Mutating a nanobody against a YCII-related protein

The target is a YCII-related domain-containing protein from Bacteroidota.

Target sequence: MHFILTYNTVDRFNDRKMRFRKEHLELVREYYDTGILIMGGALLEPNDVAVLIFKCESPREVEQFITSDPYYKNGLINSFDIRPWSVAIGGKSAPN

Starting nanobody, numbered sequentially along the chain: EVQLVESGGGLVQAGGSLRLSCVASGITLSRISNAWYRQPPGNERDWVATILGPAPFYADSVKGRFTVSRDNAKNTLYLQMNSLEPEDTATYYCWDLTNKIWGQGTLVTVSS

Predicted complex (target, then binder):
Amino acid sequence: MHFILTYNTVDRFNDRKMRFRKEHLELVREYYDTGILIMGGALLEPNDVAVLIFKCESPREVEQFITSDPYYKNGLINSFDIRPWSVAIGGKSAPN
Amino acid sequence: EVQLVESGGGLVQAGGSLRLSCVASGITLSRISNAWYRQPPGNERDWVATILGPAPFYADSVKGRFTVSRDNAKNTLYLQMNSLEPEDTATYYCWDLTNKIWGQGTLVTVSS
Repeated sequence: MHFILTYNTVDRFNDRKMRFRKEHLELVREYYDTGILIMGGALLEPNDVAVLIFKCESPREVEQFITSDPYYKNGLINSFDIRPWSVAIGGKSAPN
Repeated sequence: EVQLVESGGGLVQAGGSLRLSCVASGITLSRISNAWYRQPPGNERDWVATILGPAPFYADSVKGRFTVSRDNAKNTLYLQMNSLEPEDTATYYCWDLTNKIWGQGTLVTVSS
């Protein structure tokens, strides 16, 4: 099962996130290493949206990521959306 | 004034049914994600169900027995609980991640 998390970030996010970037990247690394977070990045032109792609059994894992995320906890995220996503190509892997 | 209020809990015999309601006041329930959690006596809160947009998701222990739904016009989240078991005994909480708010809880006791 796959989910797309979309963050709409605050004005001047790139400046304001610097204090929390280390903790955020540690969380991202943890989720990536467990196979739950498979890809993440930011849209460009403009740079005001982050997109994170999750592979997990339920939205609970995505919600746990959000509640643990220092960017969200510290008010750097204006809004978010979570959508279940049917993957046609990429993203699929054999069970480990 | 901002709160989520659960209701519909009570004492029920094993095999019975209850319908829980969670009414939001002072805020609009998230249209993105709302969840039910439960805390059995002496234990931590466990995830029960989430409704993500129109799509429901359930913990394995309740799948097939519980149904989560949301009525946007009534600003209310529901949990229909069927085929209740003593292990379902807990205080049930609603959760709105967007607004970062928990309800106060409603106690469900399932007697054997």

All structures and binding effects described here are computed, not measured.

Design 1. What happens when the starting nanobody has isoleucine 32 mutated to leucine in CDR1, proline 54 to aspartate in CDR2 and lysine 100 to arginine in CDR3?

Prediction: The modelled interface deteriorates sharply, and the starting nanobody remains the baseline for comparison. Ile32 lies against the target's Phe80 and Asp81, Lys100 meets its Tyr72, and Pro54 has no lasting contact. The mutant cannot be placed reliably, so no single mutation can be blamed.

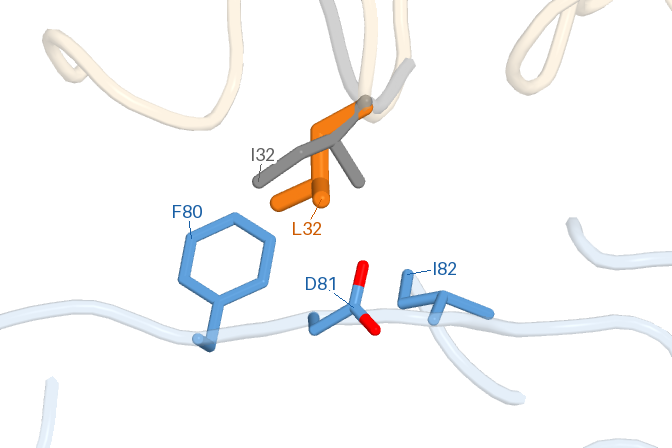
Isoleucine 32 to leucine beside target Phe80, Asp81 and Ile82, with the old side chain gray, the new one orange and the target's residues blue. Throughout, dashed lines are the polar contacts of just the one model drawn; the text goes by what most predictions agree on, which may be fewer bonds.

Design 2. How does CDR3 respond to tryptophan 95 to tyrosine, leucine 97 to asparagine and lysine 100 to leucine?

Prediction: Predicted binding is greatly reduced, with no dependable pose. In the baseline, Trp95 grazes the target's Thr67, while Leu97 rests against its Glu63, Ile66 and Phe80 and makes a backbone hydrogen bond to Tyr72. Polar asparagine may suit this largely hydrophobic patch poorly, though the other mutations could also matter.

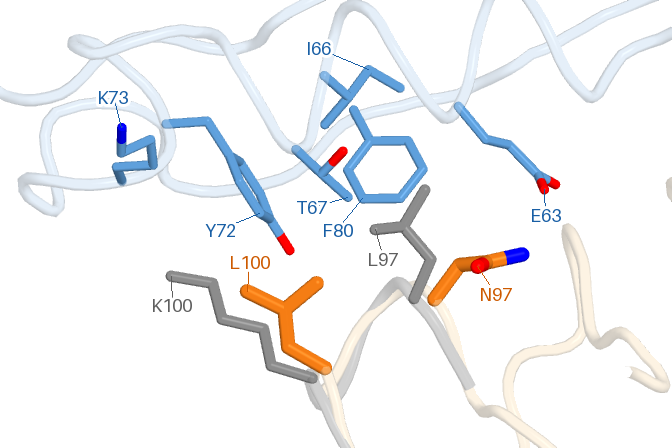
Leucine 97 to asparagine and lysine 100 to leucine near target Glu63, Ile66, Tyr72 and Phe80.

Design 3. What follows from isoleucine 32 to arginine, together with threonine 50 to tyrosine and phenylalanine 57 to isoleucine in CDR2?

Prediction: This design comes out far behind in the prediction and finds no convincing position. Thr50 and Phe57 both touch the target's Pro59, and Phe57 also covers its Met1 and Phe3. Adding bulk at 50 and removing the ring at 57 could each spoil that fit, as could charging position 32.

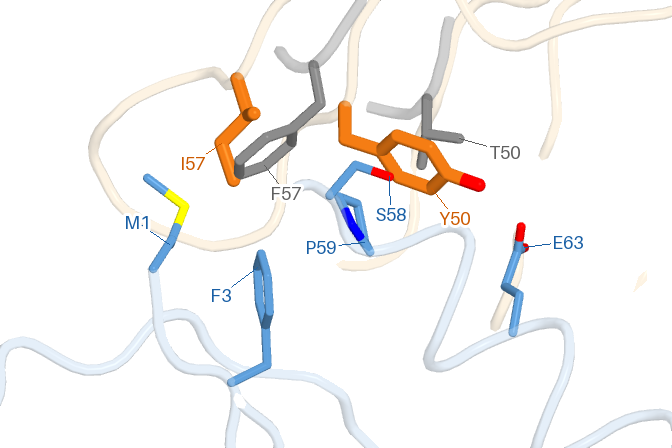
Phenylalanine 57 to isoleucine and threonine 50 to tyrosine near target Met1, Phe3, Pro59 and Glu63.

Design 4. What does lysine 100 to asparagine do by itself?

Prediction: It is predicted to boost binding and becomes the baseline. Lysine only leans on the target's Tyr72, whereas asparagine also hydrogen bonds to it and touches Phe80. A short, neutral amide appears to fit these rings better than a long, charged chain.

The interface also shifts. The target's Glu63 trades its hydrogen bond with the nanobody's Ser33 for bonds with Tyr37 and Thr50. The nanobody's Trp47 reaches target Pro59, and its Ile32 leaves target Phe80.

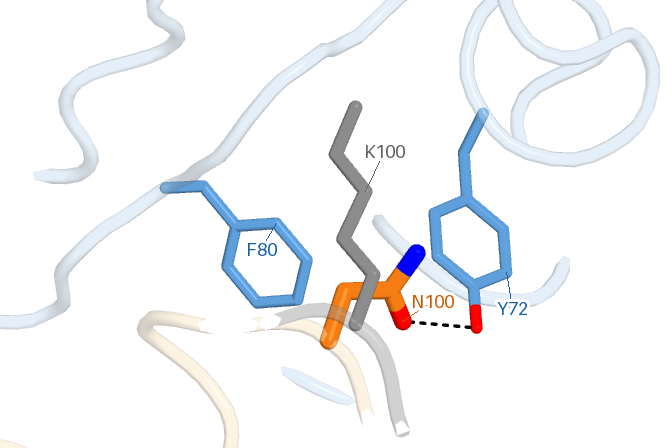
Lysine 100 to asparagine beside target Tyr72 and Phe80.

Design 5. What is the effect of isoleucine 32 to leucine, leucine 52 to phenylalanine in CDR2 and leucine 97 to tyrosine?

Prediction: These mutations are predicted to diminish binding severely, leaving the pose uncertain. Leu52 nestles among the target's Phe3, Pro59, Ile82 and Pro84, and Leu97 now meets its Glu63, Phe80 and Ile82. A ring at 52 might crowd the first site, or a hydroxyl at 97 might be awkward to bury in the second.

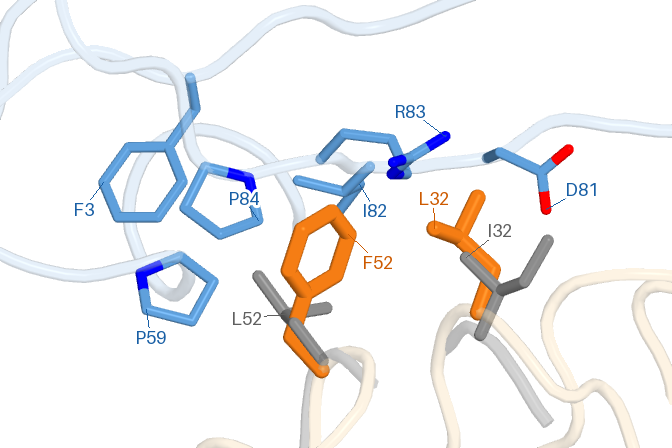
Leucine 52 to phenylalanine and isoleucine 32 to leucine near target Phe3, Pro59, Asp81 and Ile82.

Design 6. How do isoleucine 32 to leucine, threonine 50 to isoleucine and leucine 97 to phenylalanine fare together?

Prediction: They come out far behind in the prediction. Leu32 moves from the target's Asp81 to its Phe80 and Ile82, while Phe97 exchanges Ile82 for Ile66 and Thr67. Ile50 touches target Pro59 and Arg60 but lacks the hydroxyl that bonded to Glu63. The nanobody's Tyr37 also loses its bond to that glutamate, although Ser33 regains one. Disturbing this polar network is a plausible cost, but it is not tested separately.

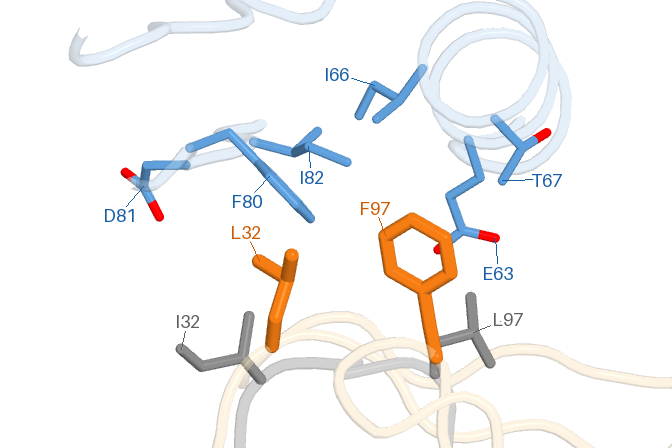
Leucine 97 to phenylalanine and isoleucine 32 to leucine near target Glu63, Ile66, Phe80 and Ile82.

Design 7. What comes of serine 33 to glutamine in CDR1, with leucine 97 to phenylalanine and threonine 98 to glycine in CDR3?

Prediction: Predicted binding is improved, and all three mutations enter the baseline. Gln33 keeps serine's hydrogen bond to the backbone of target Ile82 and adds contact with Asp81. Phe97 retains leucine's neighbours and makes the backbone hydrogen bond with target Phe80 that Thr98 made before. Gly98 gives up threonine's bond to Asp81 and only skims the surface.

Elsewhere, the nanobody's Trp95 and Trp102 engage target Tyr72, its Asn100 bonds to the backbone of target Ile77, and Trp47 loses some contact. Flexible glycine may help the loop settle, but the credit belongs to the set. Phe97 also appears in design 6, so its value may depend on its surroundings.

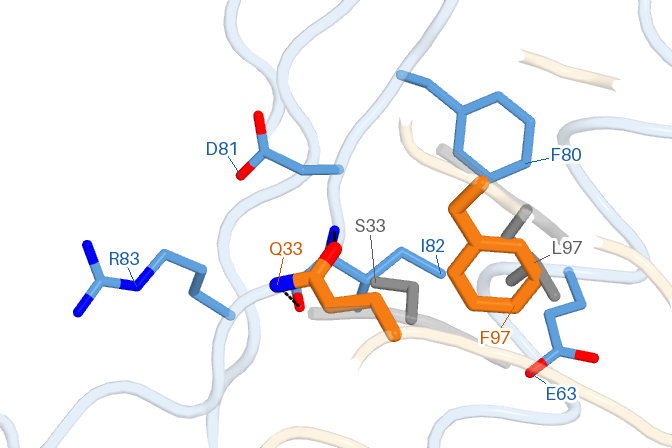
Leucine 97 to phenylalanine and serine 33 to glutamine near target Glu63, Phe80, Asp81 and Ile82.

Design 8. What about alanine 35 to valine in CDR1, with phenylalanine 97 to tyrosine and asparagine 99 to leucine in CDR3?

Prediction: The modelled interface deteriorates badly, and no trustworthy pose emerges. Ala35 and Asn99 only brush the target's Glu63 and Asn78, respectively, whereas Phe97 is central. As in design 5, a tyrosine hydroxyl at 97 may be unwelcome, though neither design isolates it.

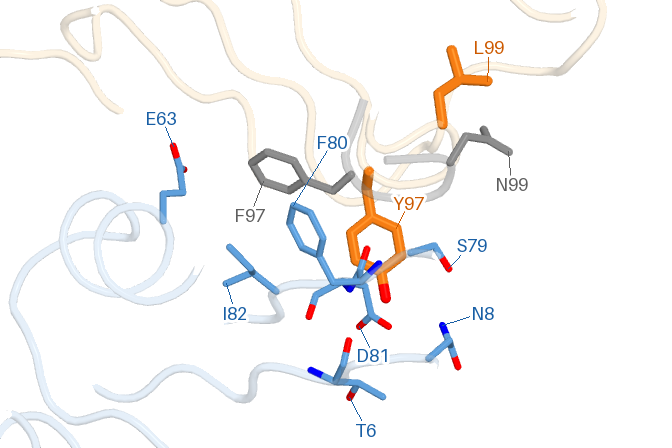
Phenylalanine 97 to tyrosine and asparagine 99 to leucine near target Glu63, Ser79, Phe80 and Ile82.

Design 9. How does the baseline take phenylalanine 57 to asparagine, glycine 98 to aspartate and asparagine 99 to histidine?

Prediction: Predicted binding is strongly reduced, and the nanobody has no clear placement. Asparagine removes the ring covering the target's Met1, Phe3, Ser58 and Pro59. Aspartate at 98 may also restrict the loop or bring a negative charge too near target Asp81.

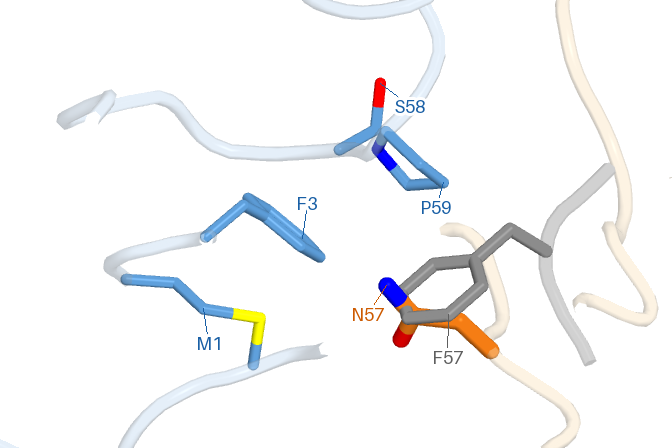
Phenylalanine 57 to asparagine near target Met1, Phe3, Ser58 and Pro59.

Design 10. What does phenylalanine 57 to tyrosine do by itself?

Prediction: Predicted binding is essentially unchanged, so the baseline keeps phenylalanine. Tyrosine loses contact with the target's Met1 but still covers Phe3, Ser58 and Pro59. This suggests that the site tolerates a hydroxyl and that Met1 contributes little.

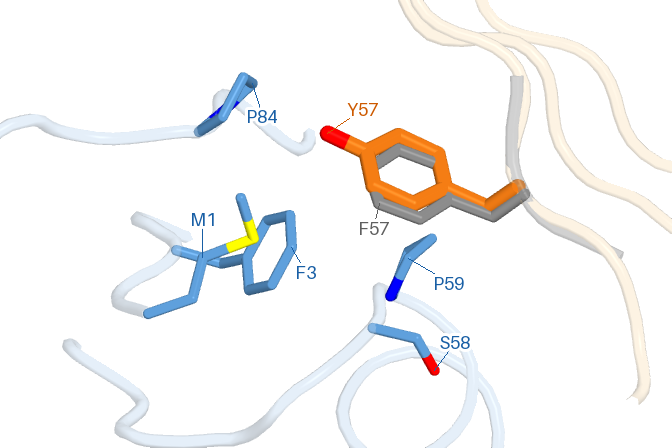
Phenylalanine 57 to tyrosine near target Met1, Phe3, Ser58 and Pro59.

Design 11. What results from glutamine 33 to lysine, leucine 52 to lysine and phenylalanine 97 to isoleucine?

Prediction: The modelled interface deteriorates greatly, with no settled pose. All three original residues contact the target's Ile82. Lysine at 52 would put a charge in a hydrophobic cluster, and isoleucine may fill the space at 97 poorly. Any attraction between Lys33 and target Asp81 does not appear to compensate.

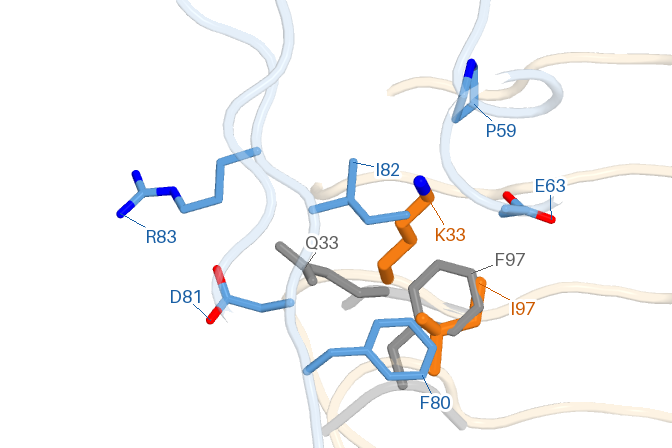
Glutamine 33 to lysine and phenylalanine 97 to isoleucine near target Glu63, Phe80, Asp81 and Ile82.

Design 12. How do alanine 35 to glutamate, phenylalanine 57 to methionine and asparagine 100 to leucine work in combination?

Prediction: They are predicted to diminish binding heavily, and the model yields no reliable complex. Leucine cannot make Asn100's side-chain hydrogen bonds in its site by target Tyr72 and Ile77. Glu35 might repel target Glu63, and methionine offers no flat ring to target Pro59. Any of these could contribute.

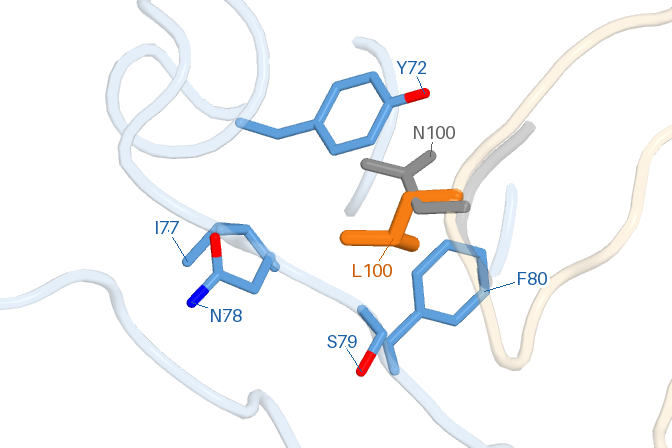
Asparagine 100 to leucine near target Tyr72, Ile77 and Phe80.

Design 13. What happens with leucine 29 to phenylalanine and isoleucine 32 to serine in CDR1, plus phenylalanine 57 to tryptophan?

Prediction: This design comes out ahead in the prediction and becomes the baseline. Positions 29 and 32 make no persistent target contact in either this design or the previous baseline. Trp57 covers the target's Phe3, Ser58 and Pro59 and loses Met1, just as tyrosine does. The contacts therefore do not explain the gain, which might come from the broader ring or from indirect effects on CDR1.

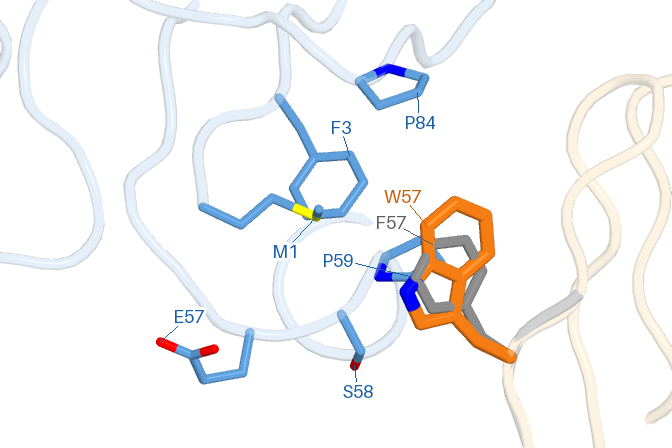
Phenylalanine 57 to tryptophan near target Met1, Phe3, Ser58 and Pro59.

Design 14. What does threonine 50 to tyrosine do by itself?

Prediction: Predicted binding is drastically reduced, and no credible pose remains. Thr50 fits against the target's Pro59 and Glu63 and hydrogen bonds to the latter. Tyrosine also has a hydroxyl, but carries it on a long, bulky ring that probably does not fit. This mutation may also account for design 3.

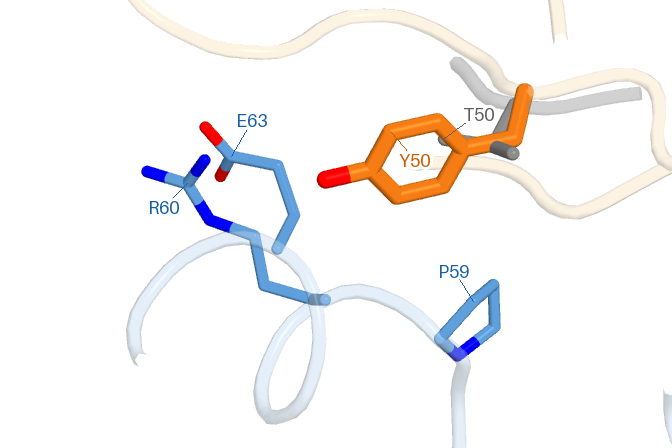
Threonine 50 to tyrosine near target Pro59, Arg60 and Glu63.

Design 15. What does asparagine 99 to glutamine do by itself?

Prediction: Predicted binding is about the same, and the baseline keeps asparagine. Both amides only graze the target's Asn78 and Ser79, so the extra length seems to find nothing useful.

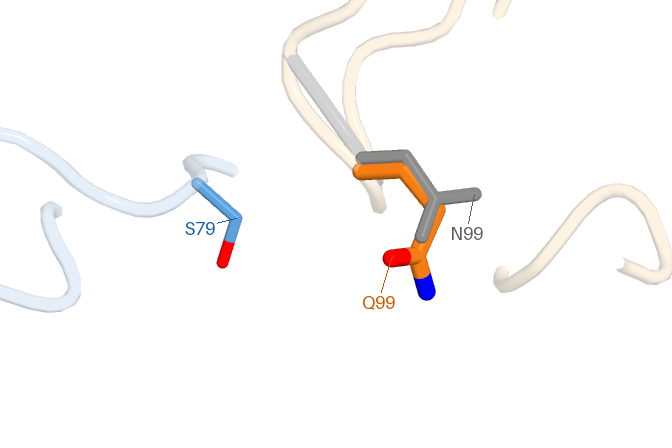
Asparagine 99 to glutamine beside target Ser79.

Design 16. What is the effect of threonine 50 to lysine, phenylalanine 97 to methionine and glycine 98 to arginine?

Prediction: The combination comes out far behind in the prediction, without a well-defined pose. Lysine could in principle pair with target Glu63, but may be too long for the space Thr50 occupies. Methionine removes the ring beside target Phe80, and arginine adds bulk where glycine skims Ser79 and Phe80. Their separate effects are unknown.

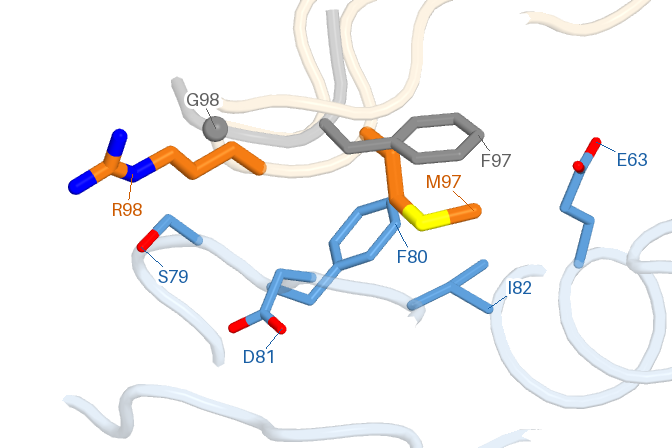
Phenylalanine 97 to methionine and glycine 98 to arginine near target Glu63, Ser79, Phe80 and Ile82.

The best overall is design 13, which also carries the mutations of designs 4 and 7. It comes out far ahead of the starting nanobody in the prediction, with a confidently modelled interface.

Final sequence: EVQLVESGGGLVQAGGSLRLSCVASGITFSRSQNAWYRQPPGNERDWVATILGPAPWYADSVKGRFTVSRDNAKNTLYLQMNSLEPEDTATYYCWDFGNNIWGQGTLVTVSS

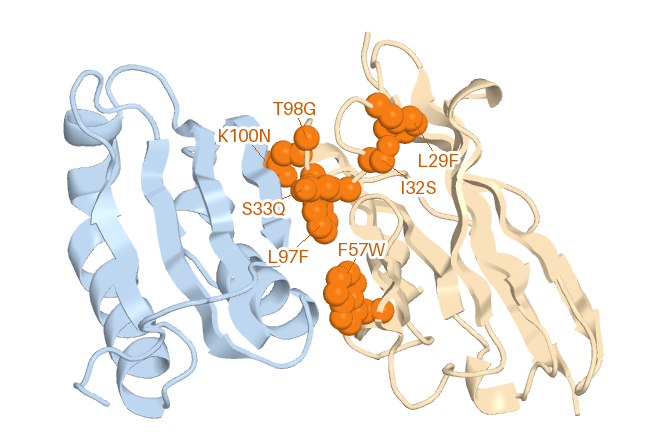
The whole final complex, with the target pale blue, the nanobody pale orange and the side chains that differ from the start as orange spheres.

Against this target, the predictions favor covering hydrophobic patches while satisfying the polar groups beside them. Around the target's Phe3, Pro59 and Ile82, they favor leucine at nanobody position 52 and an aromatic ring at 57, with tryptophan in the best design. Around its Phe80, they favor Trp95 and Phe97, the latter followed by glycine and bonded to the target's strand backbone.

The favored polar partners are neutral: the nanobody's Thr50 and Tyr37 for target Glu63, Gln33 for the backbone of target Ile82, and Asn100 and Trp102 for target Tyr72. Position 99 accepts either amide.

The clearest single lessons are to choose asparagine over lysine at 100 and to avoid tyrosine at 50. The predictions also disfavor new charges within the interface, loss of the ring at 57 and tyrosine at 97, although that evidence comes only from combined mutations.